The target was a type II toxin-antitoxin system RelE/ParE family toxin from Sphingosinicellaceae, possibly a single domain of it.

Target sequence: MPRLRLTAATRRDLDAIYDHGFVTFGQATADRYAAMLVATAQSLLAFPLMGPEVPGRNPPLRRFSAESHVIYYRPDADGILVTRVLHARMATRGRV

Starting nanobody (VHH), numbered sequentially along the chain: QVQLQESGGGLVQAGGSLRLSCAASGRNFSILVMGWFRQAPGTEREFVAAINFIVGITYYADSVKGRFTISIDKAKNTVYLQMNSLKPEDTAVYYCAAKVELSSGRKEYYWGQGTQVTVSS

All structures and outcomes here are computed predictions rather than experimental measurements.

Trial 1 made Y59Q in the binder's CDR2. Binding-wise, the variant was predicted to be impaired relative to the starting design. Y59 had rested against target T40, S43, M50 and F64 and hydrogen-bonded to S43. Glutamine can also form hydrogen bonds but lacks the broad ring. This variant could not be placed reliably on the target, so its contacts were unknown.

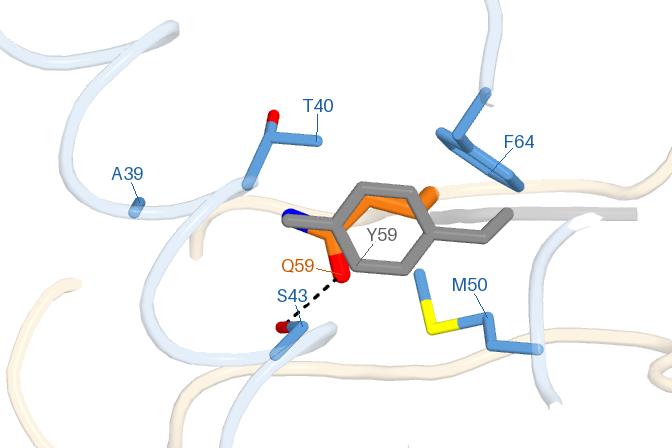
Y59Q with target A39, T40, S43, M50 and F64; close-ups show the old side chain in gray, the new one in orange and target residues in blue. Each close-up shows one of several predicted models, with close polar atoms joined by dashes; a bond that most other predictions lack is treated as absent in the text.

Trial 2 paired A50N in CDR2 with Y109I in CDR3, a heavy loser for predicted binding. Both original residues had touched target F47, and Y109 had also met target A46 and hydrogen-bonded to the backbone of L45 and A46. Isoleucine has no side-chain donor, and asparagine brings a polar group toward an aromatic ring. No dependable pose emerged, and the starting design remained the current lead.

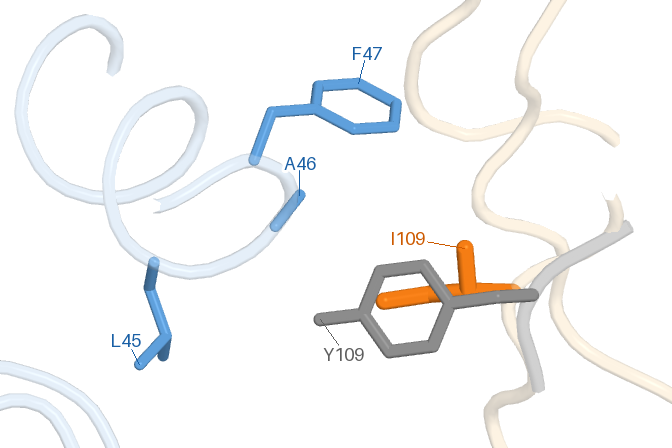
Y109I with target L45, A46 and F47.

Trial 3 applied K99G/R106S/Y109E to CDR3, which was predicted to be beneficial for binding and became the current lead. G99 only grazed target A46 and F47, whereas K99 had sat against A46. S106 brushed target M1, where R106 had held no steady contact. E109 retained F47 but lost A46 and the backbone hydrogen bonds. These sparser contacts did not explain the gain, and no single mutation could be credited.

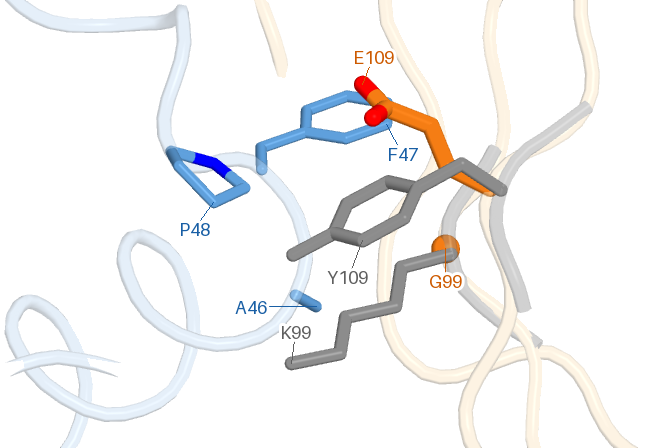
Y109E and K99G with target A46, F47 and P48, the old binder laid onto the new pose.

With G99F in place in trial 4, predicted binding was stronger than for the current lead. Glycine had hardly reached the target, but phenylalanine settled against target P2 and A46, and binder V33 regained contact with target S43. The ring probably helped by covering nonpolar surface that glycine left open. F99 was carried forward.

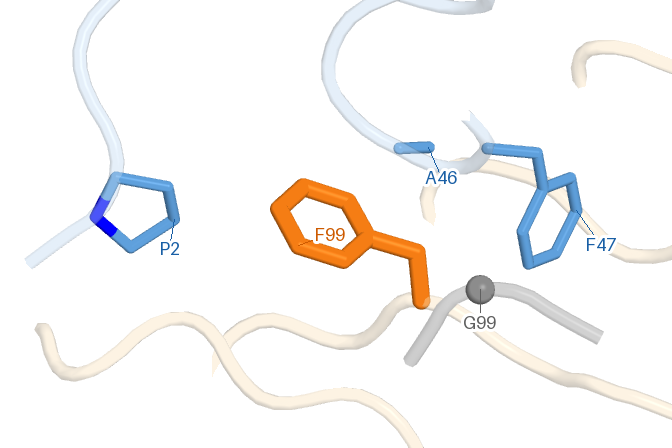
G99F with target P2, A46 and F47.

Trial 5 made S106F/E109F in CDR3, and the variant's modelled binding was impaired. F106 made fuller contact with target M1 than serine had, and F109 lay against target F47 as glutamate had. The contacts offered no clear reason for the decline, but adding aromatic rings was evidently not enough.

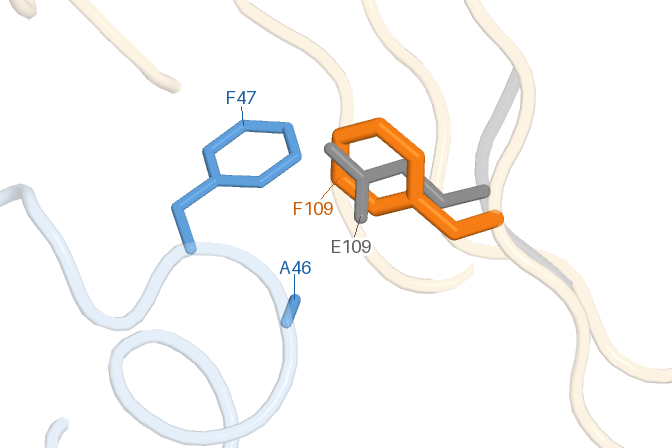
E109F with target A46 and F47.

Trial 6 combined G35L in CDR1 with A97S/K107Y in CDR3, and came out as a major loser for predicted binding. In the current lead, G35 skimmed target F47, A97 sat against it, and K107 lightly touched target M1 and P2. The variant had no trustworthy pose. Leucine may have crowded F47, or serine may have been too polar beside it.

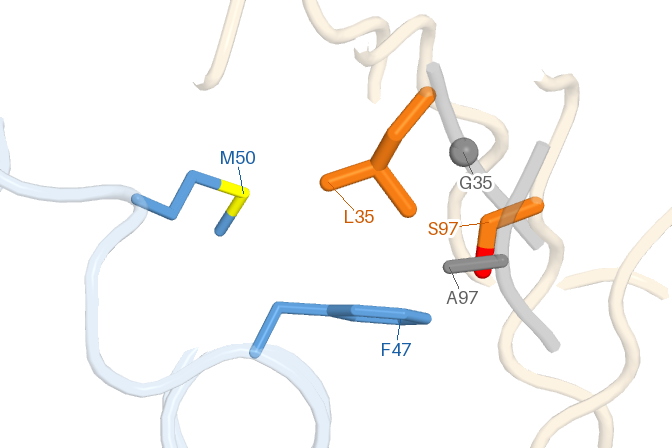
G35L and A97S with target F47 and M50.

Applied to CDR1 and CDR2 in trial 7, L32Y/V55D/I57T was predicted to be strongly detrimental. L32 had no consistent target contact, while V55 brushed A39 and I57 leaned on M36, both in a target helix. Charged aspartate and smaller, polar threonine plausibly suited that nonpolar surface poorly, although the modelled complex was too uncertain to show this.

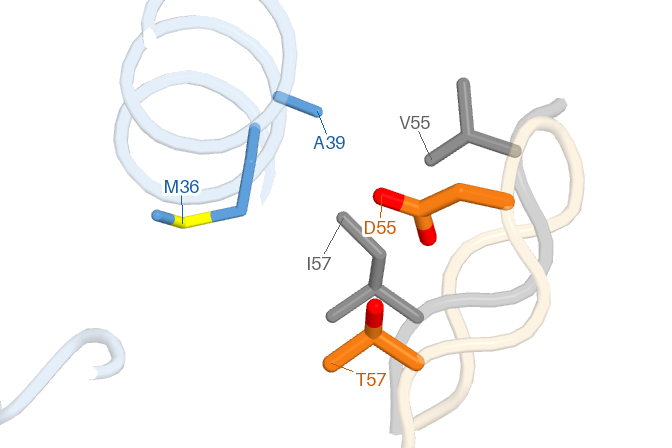
I57T and V55D with target M36 and A39.

With V33P/G35L/Y59W in trial 8, expected binding was far weaker than for the current lead. V33 had contacted target S43, A46 and F47, G35 had bordered F47, and Y59 had supplied packing and a hydrogen bond to S43. No reliable pose was found. Proline restricts the backbone and the other two mutations add bulk, so any of them could have disturbed the fit.

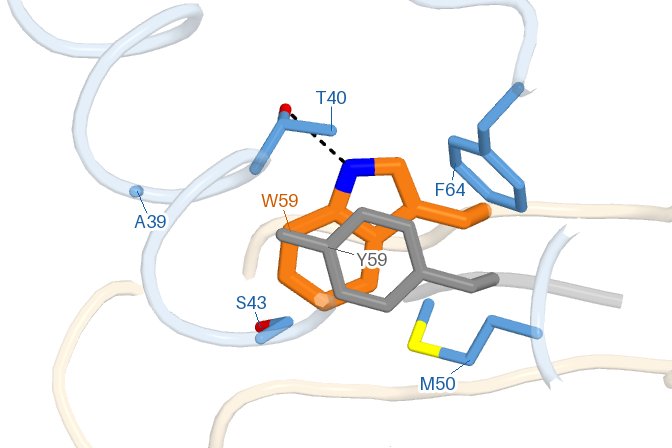
Y59W with target A39, T40, S43, M50 and F64.

Trial 9 made Y59F alone, and binding was predicted to be impaired. Phenylalanine preserved the packing against target T40, S43, M50 and F64 but lost the hydrogen bond to S43. Since only a hydroxyl was removed, that bond probably mattered, though trial 1 had shown that offering a polar group was no guarantee.

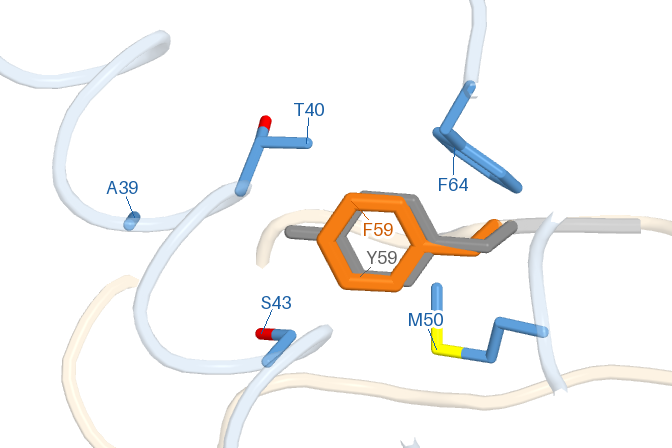
Y59F with target A39, T40, S43, M50 and F64.

Trial 10 joined M34I in CDR1 to A98D in CDR3, a large loser in the binding prediction. Both original residues had only marginal contact with target F47, and the variant could not be positioned with confidence. These side chains usually point into a nanobody's core, so a buried aspartate may have unsettled the binder itself.

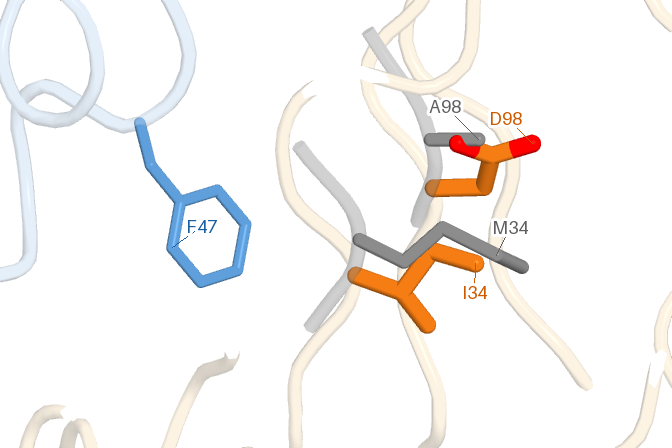
M34I and A98D with target F47.

Trial 11 applied V55I/I57M/F99V, which was predicted to be highly detrimental. I55 met target A39 more fully than valine had, and M57 maintained contact with target M36. V99 touched target A46 and F47 but no longer reached P2, and binder E109 lost its contact with F47. The shorter reach at 99 may have contributed, but the CDR2 mutations were not tested separately.

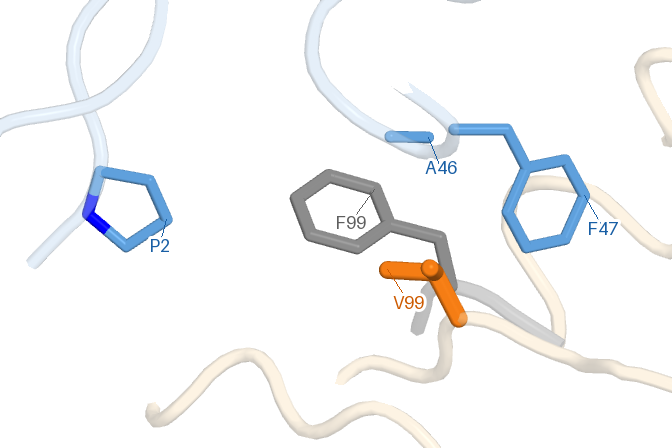
F99V with target P2, A46 and F47.

With F99Y/K107Y/E109A in trial 12, computed binding was about the same as for the current lead, which was kept. Y99 held target A46 and traded P2 for F47, while Y107 lay more fully against target M1 and P2 than lysine had. A109 lost steady target contact. Binder F37 gained target L49, and binder A50 gained target M50. Gains and losses may have cancelled, with Y107 taking over P2.

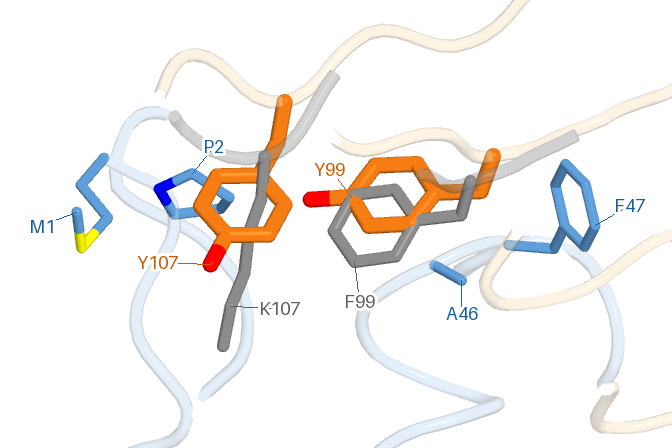
F99Y and K107Y with target M1, P2, A46 and F47.

Trial 13 made I57Q/Y59R/F99Y, and the variant's predicted binding was severely impaired. The mutations replaced the residues facing target M36, the patch around S43, and P2 and A46, respectively. The resulting pose was unreliable. Because Y99 had been tolerated in trial 12, suspicion fell more on the polar and charged CDR2 replacements.

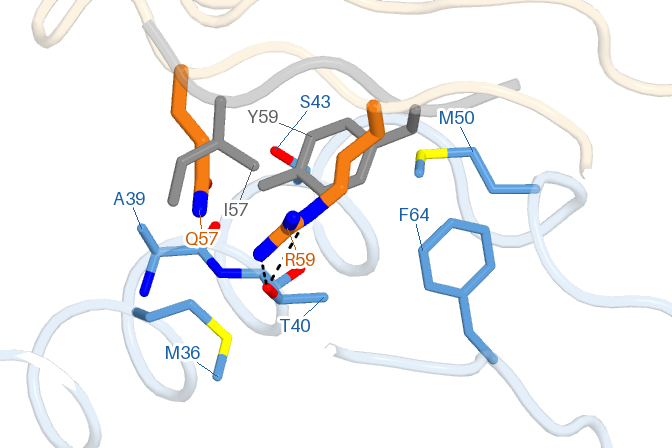
Y59R and I57Q with target M36, A39, T40, S43, M50 and F64.

Trial 14 combined Y59Q/E109R, a winner for predicted binding that became the current lead. Q59 no longer packed against target S43 but kept the hydrogen bond to it, along with contacts to T40, M50 and F64. R109 gave up glutamate's contact with target F47 and hydrogen-bonded to the backbone of L45 and A46, as Y109 once had. Arginine's donors suit the exposed carbonyls at a helix end. Binder N52 switched its hydrogen bond from target S43 to Q42, and I57 gained target A35 and A39. Y59Q had fared worse in trial 1, so its effect apparently depended on R109, the earlier CDR3 mutations, or both.

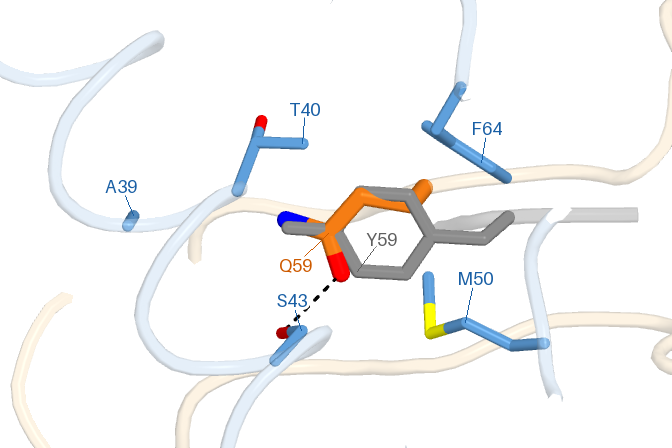
Y59Q with target A39, T40, S43, M50 and F64.

Applied alone in trial 15, F99N was predicted to be detrimental. Asparagine still reached target A46 but lost P2. Together with trial 4, this suggested that position 99 benefited from a large nonpolar side chain spanning both.

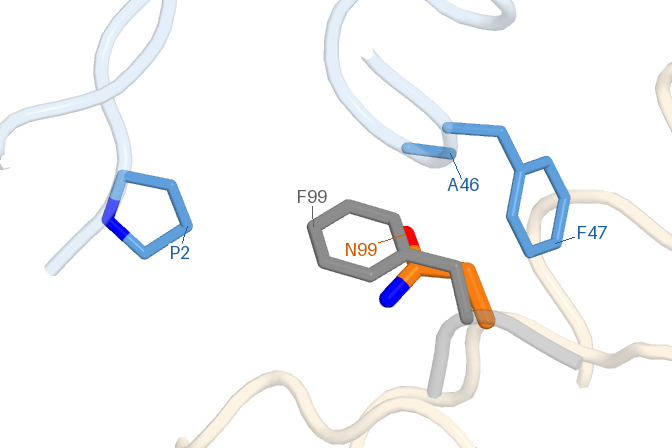
F99N with target P2, A46 and F47.

With V55F/F99Y/R109M in trial 16, modelled binding was much weaker than for the current lead. F55 made firmer contact with target A39, while Y99 kept A46 but lost P2. M109 lay against target A46 and F47 in place of the backbone hydrogen bonds. Binder A50 gained target F47, but N52 lost its bond to target Q42 and I57 lost target A35. The added nonpolar contacts apparently did not make up for these losses.

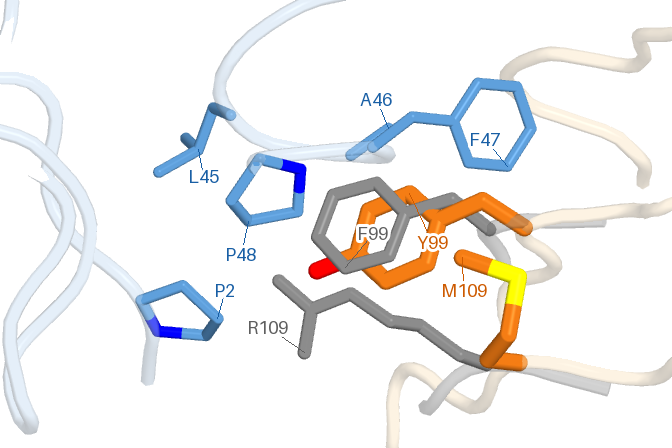
F99Y and R109M with target P2, L45, A46, F47 and P48.

Trial 17 made G35R/A97D/A98G, and expected binding was greatly impaired. A97 had rested against target F47, with G35 and A98 at its fringe. No credible pose was obtained. Two charges in a tight, nonpolar space were a likely cause, and the added glycine may also have loosened the base of CDR3.

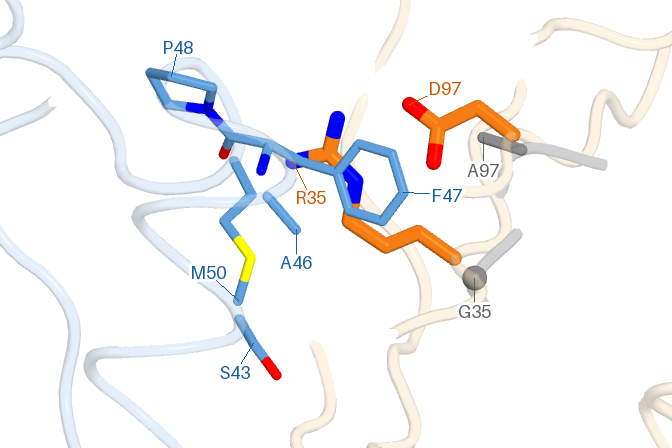
A97D and G35R with target S43, A46, F47, P48 and M50, the variant laid onto the earlier design's pose.

Trial 18 made K107S in CDR3, which came out neutral for predicted binding. Serine touched target P2 just as lysine had, suggesting that neither length nor positive charge was needed there. The current lead kept K107.

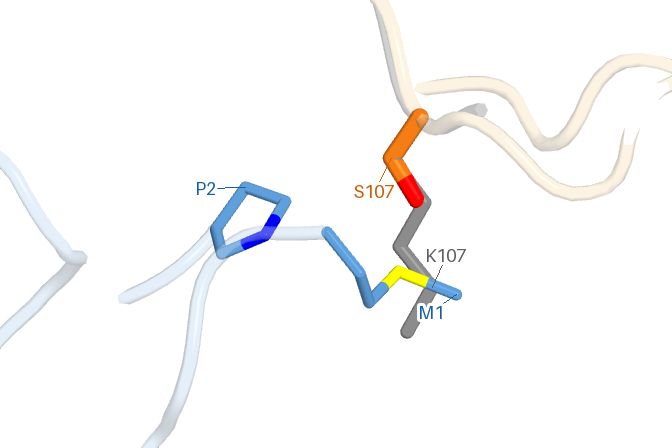
K107S with target M1 and P2.

Trial 19 applied G35P/N52F, which was predicted to be markedly detrimental. The pose shifted, with P35 pressing against target F47 and M50, where glycine had only skimmed F47. F52 met target T40 and S43 but lost the hydrogen bond to Q42. Binder F37, I57 and F99 gained target L49, E67 and Q42, respectively, while V33 lost S43, A46 and F47. The added bulk probably pushed the binder out of its earlier fit.

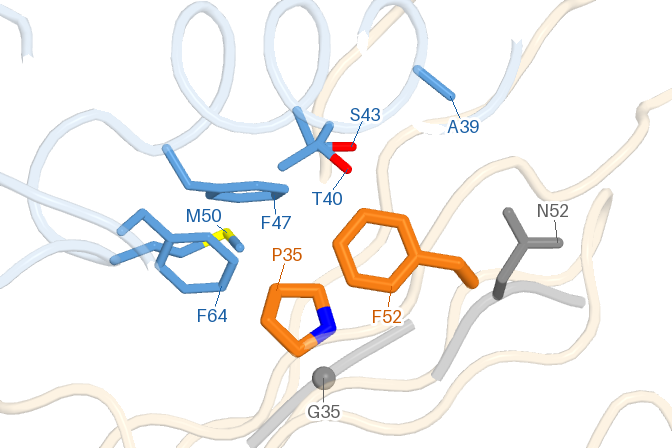
N52F and G35P with target A39, T40, S43, F47, M50 and F64, the old binder laid onto the new pose.

The best design overall came from trial 14 and carried Y59Q/K99F/R106S/Y109R relative to the start. Its predicted binding was far better than the starting design's, and its interface was modelled with confidence.

Final sequence: QVQLQESGGGLVQAGGSLRLSCAASGRNFSILVMGWFRQAPGTEREFVAAINFIVGITQYADSVKGRFTISIDKAKNTVYLQMNSLKPEDTAVYYCAAFVELSSGSKERYWGQGTQVTVSS

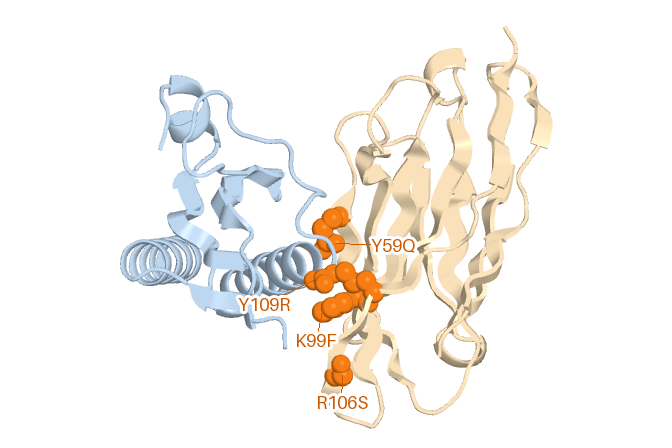
The whole final complex, with the target in pale blue, the binder in pale orange and side chains differing from the start as orange spheres.

Against this target, the predictions favored a largely nonpolar interface with a few well-placed hydrogen bonds. Binder V33, F37 and A97 surrounded target F47, and the binder's own framework F47 met target M50 and F64. Hydrophobic I57 covered target A35, M36 and A39. Position 99 did best with phenylalanine bridging target P2 and A46, while 107 accepted either lysine or serine.

For polar contacts, the predictions favored N52 bonding to target Q42, a residue at 59 that both packed and bonded to target S43, and a donor at 109 for the backbone of target L45 and A46. Q59 and R109 were supported only as a pair, with the earlier CDR3 mutations present.

The predictions argued against replacing G35, putting polar or charged residues at 50, 57, 97 or 98, shrinking F99, and trading hydrogen bonds for extra hydrophobic bulk. Most of these warnings came from combined mutations, and the cleanest evidence was at positions 59 and 99.